Target, the ribonucleotide monophosphatase NagD: MSKLGFLIDMDGVIYKGNQLIPGADQFIARLHENDHPFLFLTNNSQRTQRDVAVRLQRMGIDAREDQIFTCAMATASFLSKQKPDGTAYVIGEGGLLQALHLNGYSIVDTDPDYVVVGEGRTVTAEALDAATRMILAGAKLIATNLDPNCPTASGTRPGCGATVAFLEMATGKKASSMGKPSPVMMRAARKQLGLTTSETVMIGDTMETDIIGGVQMGYHTALALSGGTQLTDLDNYAFGPDLVVESVAELADPSCNLETLFGLPEEELSPAEEPSPARHRGIRRQVQLAHK

Starting design, an 80-residue minibinder: SEEEIKKELEKIMKRFRKLYKESRFYPDNNLPPTSEFLSDIKEFKQLFTDFKFKVKQSNLPNEDSYFEQIEDVEDFLVMV

A model of the two together, with the target as the first chain:
């Protein structure tokens, strides 16, 4: 009952490109063996849970479809609570359409409550024209995420955030974004696992999405240095993770008690002991966002 | 201290209720929000962010209760 549950970013934590980060499979296997609830989080609204799970399985990660949590799922759940039985015009693909349908939303071509923008490879001028008119007529602009671009094998292409920026410019209206670090995504993922705030750990590689998303929600936070953030980058932030690891392989060690590492209050150590390296690495920065 | 956190929560919730009511005034009357209201929202977003950091930094035994009490504020601020 007091076991920790984990919200786990994938890129830079579990894999990088098409390559498994060494020890990530062992960490996930440990979570299964010890019955820790967990979800893999993604700001990609294009892929279904099945597609993501299959990709992880091909890399040797024991992941089920129901352990994948997408920003599309978070978006659909949030909108259904804001306006039950509402309507949406969608610029996006199957993962977003499925999530909205499962949450009782009607996809419409006229007079929607919301214009919802997700990731997709085909955005037509006709769709952008229609969305512009709908937003100007009062529909609220919703973004599943604001990633500006998407790397592909053939180079970088515009992402969901670029489409949203187009619509914001055309209408003068601001989008509400649902993916990490939004409380919408972070809270929905925790609640899907049935966890309290203090039982929840966010593991990620990115300060501006993963770590701030967890810190703002009161979750325990772990930064993996295996992705896009280096230890020296932490000096640039008014907040910090509770724990810094070289990779999740350090969390795979069965002799390390995860609850002790994350969930216990700070213990009084014997006066002769030095601060632990994990504690030292997890020192939070003073909040720079406070007014002076 | 937890006493200070409780007082600050009361201020946050009072300000939230005022801003929530104001936010409904504009669409109910077919009016755009004023620049003053938008400035008030920006200021409140910062105050609210600072409050959440204070709660986490305080390591309160009832921390979960504080985060539960502010969920409506979070939802409101996502949409404005």
């Amino acid at each position: 009952m007091s076991k920790l549950g984990f919200l786990i970013d994938m890129d830079g934590v579990i894999y990088k490109g098409n390559q498994l980060i060494p020890g990530a499979d062992q960490f996930i296997a440990r979570l299964h063996e010890n019955d820790h609830p967990f979800l893999f989080l993604t700001n990609n609204s294009q892929r279904t849970q099945r597609d993501v799970a299959v990709r992880l399985q091909r890399m040797g990660i024991d992941a089920r479809e129901d352990q994948i949590f997408t920003c599309a799922m978070a978006t659909a759940s949030f909108l259904s609570k804001q306006k039950p039985d509402g309507t949406a015009y969608v610029i996006g693909e199957g993962g977003l359409l499925q999530a909205l349908h499962l949450n009782g939303y009607s996809i419409v071509d006229t007079d929607p409550d919301y214009v919802v923008v997700g990731e997709g490879r085909t955005v037509t001028a006709e769709a952008l024209d229609a969305a512009t008119r709908m937003i100007l007529a009062g529909a609220k602009l919703i973004a599943t995420n604001l990633d500006p671009n998407c790397p592909t094998a053939s180079g970088t292409r515009p992402g969901c955030g670029a489409t949203v920026a187009f619509l914001e410019m055309a209408t003068g209206k601001k989008a509400s974004s649902m993916g990490k670090p939004s409380p919408v995504m972070m809270r929905a993922a925790r609640k899907q696992l049935g966890l309290t705030t203090s039982e929840t750990v966010m593991i990620g590689d990115t300060m501006e999405t993963d770590i701030i998303g967890g810190v703002q929600m009161g979750y325990h936070t772990a930064l993996a240095l295996s992705g896009g953030t280096q230890l020296t980058d932490l000096d640039n932030y008014a907040f910090g993770p509770d724990l810094v690891v070289e990779s999740v392989a350090e969390l795979a060690d069965p002799s390390c008690n995860l609850e002790t590492l994350f969930g216990l209050p700070e213990e009084e150590l014997s006066p002769a002991e030095e601060p632990s390296p994990a504690r030292h690495r997890g020192i939070r920065r003073q909040v720079q966002l406070a007014h002076k | 201290s937890e006493e200070e956190i409780k007082k600050e929560l009361e201020k946050i919730m009072k300000r939230f209720r005022k801003l929530y009511k104001e936010s409904r005034f504009y669409p109910d009357n077919n009016l755009p929000p004023t620049s003053e209201f938008l400035s008030d929202i920006k200021e409140f977003k910062q105050l609210f962010t600072d409050f959440k950091f204070k709660v986490k930094q305080s390591n309160l035994p009832n921390e979960d209760s504080y985060f539960e009490q502010i969920e409506d504020v979070e939802d409101f601020l996502v949409m404005v």

All structures and binding outcomes described here were computed predictions, and none was measured in an experiment.

The site on NagD combined nonpolar surfaces, around F78, I142, M178, P183, V184, V215 and M217, with a basic cluster of R187, R190 and K191. Helix 3 of the starting binder supplied most of the interface. Its acidic E71, E74 and D75 formed salt bridges with the basic cluster, while F67, V78 and M79 provided nonpolar packing on either side and D64 hydrogen-bonded to the target stretch from T196 to S198. From binder helix 2, K52 lay against target Q216, F53 rested on target V215, and K56 paired with target D242.

## Trial 1: F53Y and M79E

According to the structural model, F53Y with M79E greatly decreased binding to the target. In the starting design, binder F53 had touched target V215, and binder M79, near the end of helix 3, had nestled against target F78 and I142. The variant could not be placed reliably on the target, so its contacts were unknown. Both mutations brought polar groups to nonpolar contacts, a hydroxyl at position 53 and a carboxylate at position 79. Burying a charge is especially costly, but either change could have been responsible. The starting design remained the current lead.

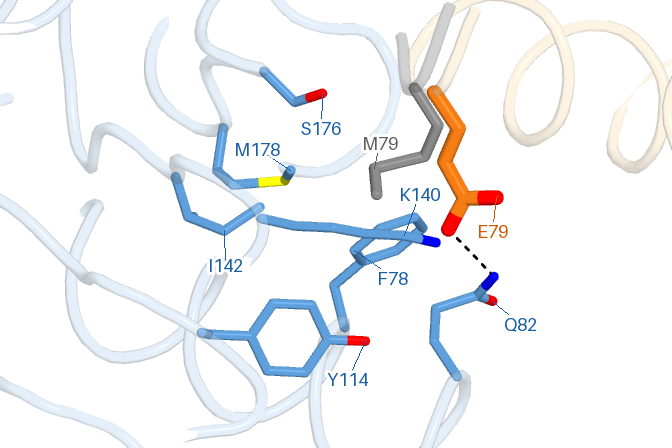
Binder mutation M79E near target F78, I142 and M178, with the old side chain in gray, the new one in orange and target residues in blue. Here and below, any dashes link polar atoms that lie close in one sampled model; some don't hold up in repeat predictions, and the text doesn't count them.

## Trial 2: D64G and E74H

Together, D64G and E74H pushed predicted binding sharply downward. On helix 3, binder D64 had hydrogen-bonded to target T196, S198 and the backbone of T197, while binder E74 had lain against target P183 and M217 and paired with R187. No dependable bound arrangement emerged for the variant. Glycine offers no side-chain hydrogen bonds and tends to destabilize helices, and histidine replaces a flexible acid with a mostly neutral ring. Their effects could not be separated, and neither mutation was kept.

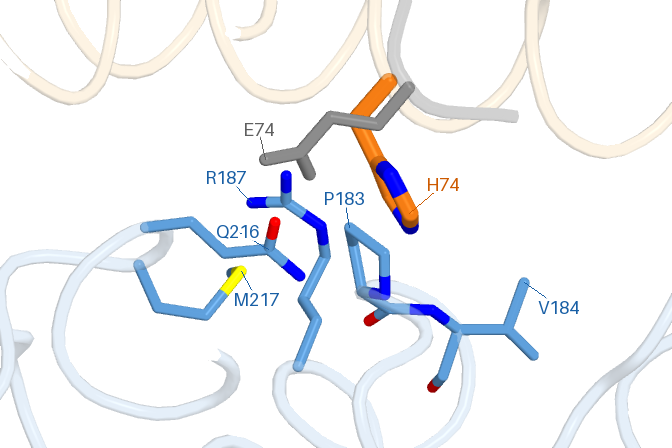
Binder mutation E74H with target P183, V184, R187 and M217.

## Trial 3: E74W

Judged against the current lead, the E74W variant's modelled hold on the target was far looser. Glutamate had fitted among target P183, M217 and R187, whereas tryptophan left the binder without a well-defined position. Although proline and methionine can be good partners for an aromatic ring, the indole was probably too bulky for this spot and a poor replacement as a polar partner for R187. The mutation was discarded.

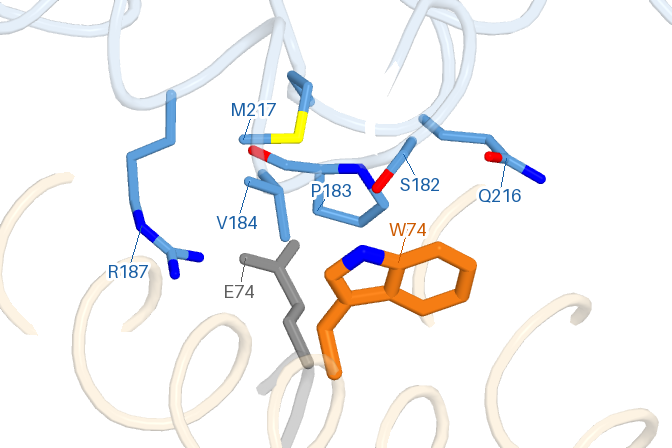
Binder mutation E74W, overlaid on the earlier design's pose, with target P183, V184, R187 and M217.

## Trial 4: D75R

For the D75R variant, the predicted strength of binding shrank greatly. Binder D75, on helix 3, had touched target F78 and formed a salt bridge with target R187. With arginine there, the model found no trustworthy complex. A likely reason was that the mutation removed an acidic partner of R187 and put a longer, positively charged side chain beside it. The starting design stayed in place.

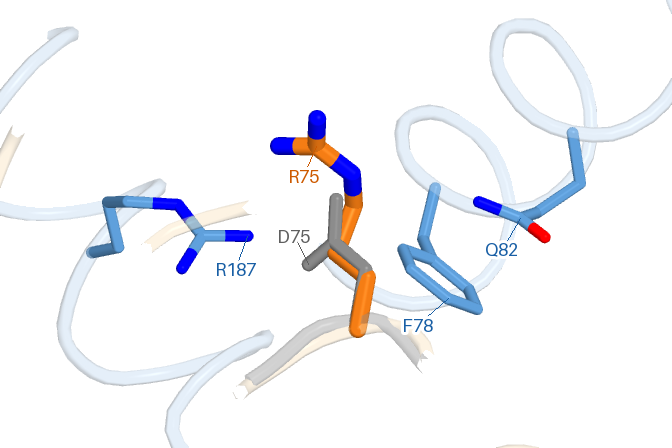
Binder mutation D75R, overlaid on the earlier design's pose, with target F78, Q82 and R187.

## Trial 5: E74Q

According to the structural model, E74Q increased binding to the target. Binder Q74 preserved the packing against target P183 and M217 and exchanged the salt bridge to R187 for a hydrogen bond. Elsewhere, binder F53 gained a contact with target F239. Glutamine has nearly the shape of glutamate, and a neutral amide may have been easier to accommodate beside nonpolar residues, particularly as binder D75 already offered R187 a countercharge. The E74Q variant became the current lead.

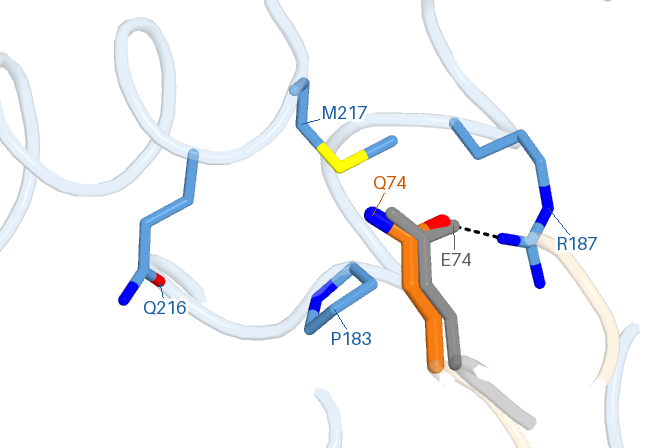
Binder mutation E74Q with target P183, R187, Q216 and M217.

## Trial 6: R15K and Q74E

Combining R15K with Q74E moved predicted binding downward. Binder position 15, on helix 1, made no lasting contact with the target as either arginine or lysine. At position 74, glutamate still lay against target P183 and M217, and the hydrogen bond to R187 reverted to a salt bridge. Because this undid the single mutation of trial 5, Q74E was the likelier cause, although R15K was not tested alone. The current lead kept R15 and Q74.

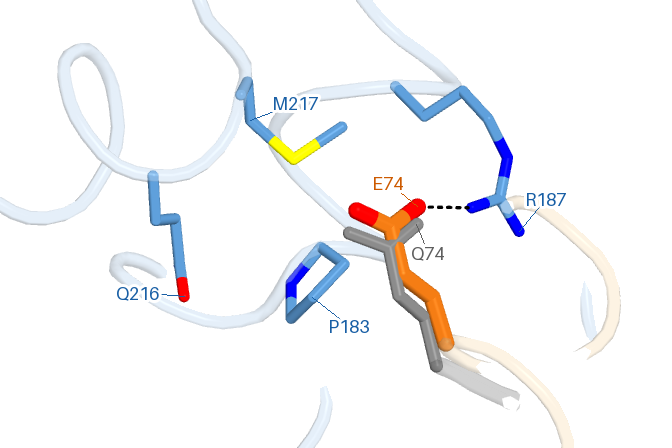
Binder mutation Q74E with target P183, R187, Q216 and M217.

## Trial 7: E71D

Compared with the current lead, the E71D variant had a looser predicted hold on the target. Binder E71, on helix 3, had rested against target R187 while forming salt bridges with R190 and K191. D71, shorter by a methylene group, paired with R187 instead. Binder Q74 also lost its hydrogen bond to R187 and its contact with M217, and binder D64 lost its hydrogen bond to the T197 backbone while gaining packing against S198. Since the charge was unchanged, reach appeared to be what mattered. E71 was retained.

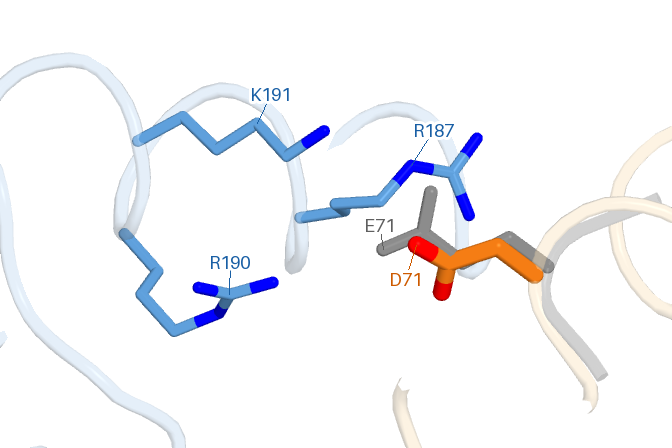
Binder mutation E71D with target R187, R190 and K191.

## Trial 8: D75N

With D75N, the computed strength of binding fell steeply. Aspartate had contacted target F78 and paired with R187, but the asparagine variant settled into no reliable binding mode. Asparagine is nearly the same size as aspartate, so this result and that of D75R together pointed to a need for the negative charge itself. An acid-to-amide exchange thus had opposite effects at neighboring binder positions 74 and 75. The current lead was unchanged.

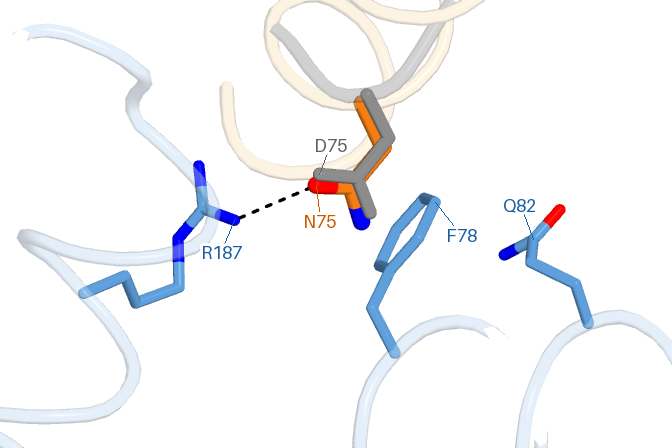
Binder mutation D75N with target F78, Q82 and R187.

## Trial 9: F53Q

The structural model indicated that F53Q greatly decreased binding. In the current lead, the ring of binder F53 extended from helix 2 onto target V215 and F239. The variant's placement was too uncertain to assign contacts. A polar, flexible glutamine presumably could not cover this nonpolar patch as phenylalanine had. Trial 1 was compatible with that reading, although the effect of tyrosine was never isolated. F53 was kept.

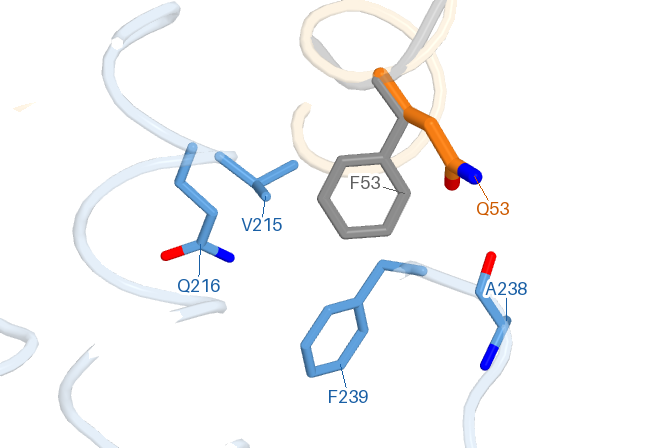
Binder mutation F53Q, overlaid on the earlier design's pose, with target V215, Q216, A238 and F239.

## Trial 10: P27E and K52Q

Together, P27E and K52Q pushed predicted binding upward. Binder P27, on helix 1, had made no persistent contact with the target, whereas E27 formed a salt bridge with target K140. On helix 2, binder Q52 lay against target Q216 as lysine had. The new charge pair offered a plausible explanation, but removing a positive charge at position 52 or replacing a helical proline could also have contributed. Neither mutation was tested alone, and both were carried forward with E74Q in the new current lead.

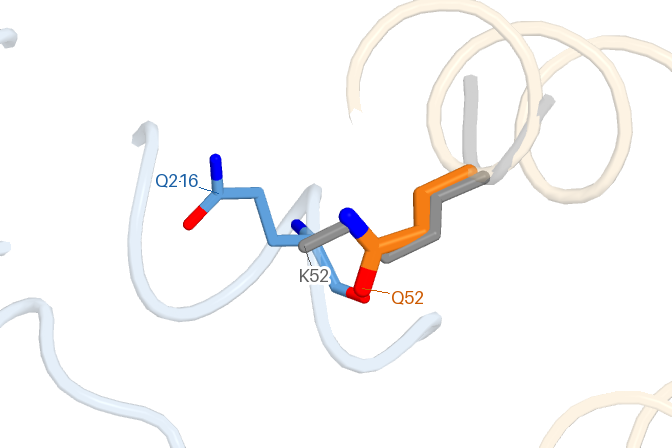
Binder mutation K52Q with target Q216.

## Trial 11: K56I

Judged against the current lead, the K56I variant's hold on the target was predicted to be looser. Binder K56, on helix 2, had run alongside target V215 and G218 and formed a salt bridge with D242. I56 kept only the G218 contact. Binder Q52, F53 and V78 also lost touch with target Q216, F239 and P183, respectively, although binder D64 gained a hydrogen bond to T197. The short, branched isoleucine could not pair with D242, and losing that link may have shifted the binder on the site. The mutation was not adopted.

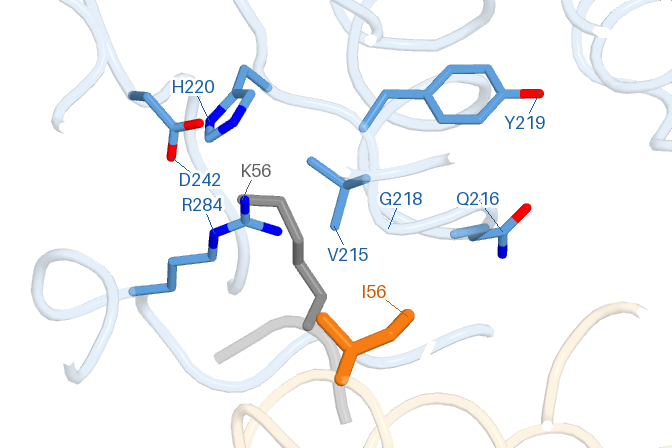
Binder mutation K56I with target V215, Q216, G218 and D242.

## Trial 12: I70L

For the I70L variant, the predicted strength of binding persisted at about the same level. Although binder position 70 lay on helix 3 next to E71, neither isoleucine nor leucine engaged the target consistently. The exchange conserved size and nonpolar character, which probably left the helix undisturbed. The current lead retained I70.

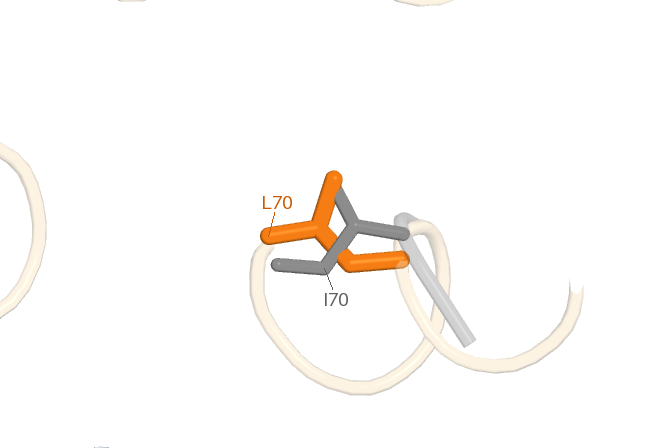
Binder mutation I70L, with no target residue near enough to be drawn.

## Trial 13: T34S

According to the structural model, T34S left binding essentially unaffected. Binder residue 34 sat in a loop and had no stable target contact before or after the mutation. Serine kept the hydroxyl and lacked only a methyl group, on which the interface apparently did not depend. The mutation was not carried forward.

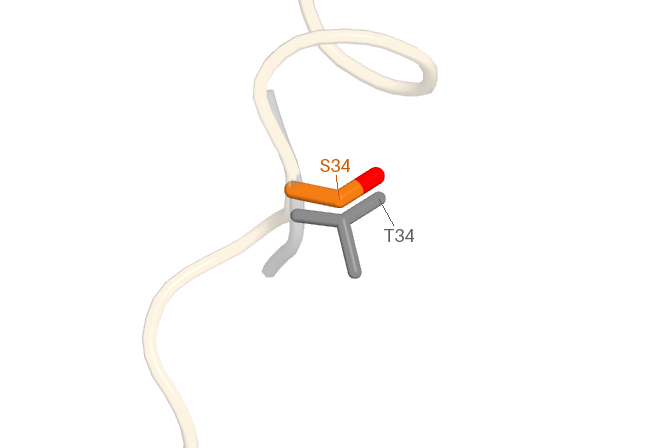
Binder mutation T34S, with no target residue close enough to appear.

## Trial 14: S23N and L38K

S23N with L38K moved predicted binding neither clearly up nor down. Binder positions 23, on helix 1, and 38, on helix 2, made no sustained contact with the target in either design. That may explain why the pair was tolerated even though it replaced a nonpolar leucine with a charged lysine. The current lead stayed as it was.

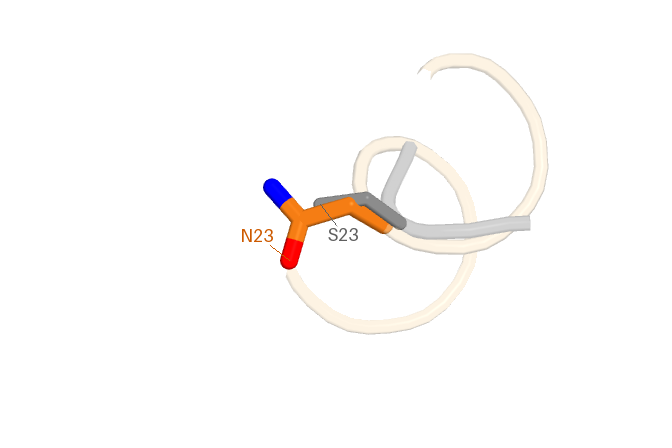
Binder mutation S23N, with no target residue near enough to be shown.

## The final design and the target's preferences

The best design was that of trial 10, which carried P27E, K52Q and E74Q. It was predicted to bind far better than the starting design, and its interface was modelled with confidence.

Final sequence: SEEEIKKELEKIMKRFRKLYKESRFYEDNNLPPTSEFLSDIKEFKQLFTDFQFKVKQSNLPNEDSYFEQIEDVQDFLVMV

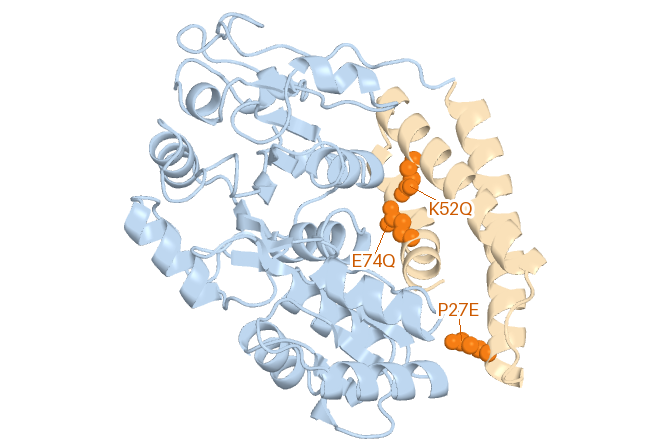
The whole final complex, with the target in pale blue, the binder in pale orange and the side chains that differ from the start as orange spheres.

The predictions favored a binder whose helix 3 met the target's basic cluster with a specific pattern: glutamate at 71, long enough to reach R190 and K191; negatively charged aspartate at 75 for R187; and neutral glutamine at 74, lying against P183 and M217 while hydrogen-bonding to R187. On helix 2, they favored phenylalanine at 53, which in the final complex covered target I212, V215 and F239, and lysine at 56 for target D242. Binder E27, opposite target K140, and Q52, against target Q216, were favored as a pair.

Binder D64, with its hydrogen bonds to target T197 and S198, and the nonpolar F67, V78 and M79 completed the modelled interface, although none was mutated alone. Changes at the noncontacting binder positions 23, 34, 38 and 70 made little difference. The predictions argued against shortening the acid at 71, placing a bulky ring at 74, neutralizing or reversing the charge at 75, putting a polar amide at 53, and trading the lysine at 56 for a short nonpolar side chain.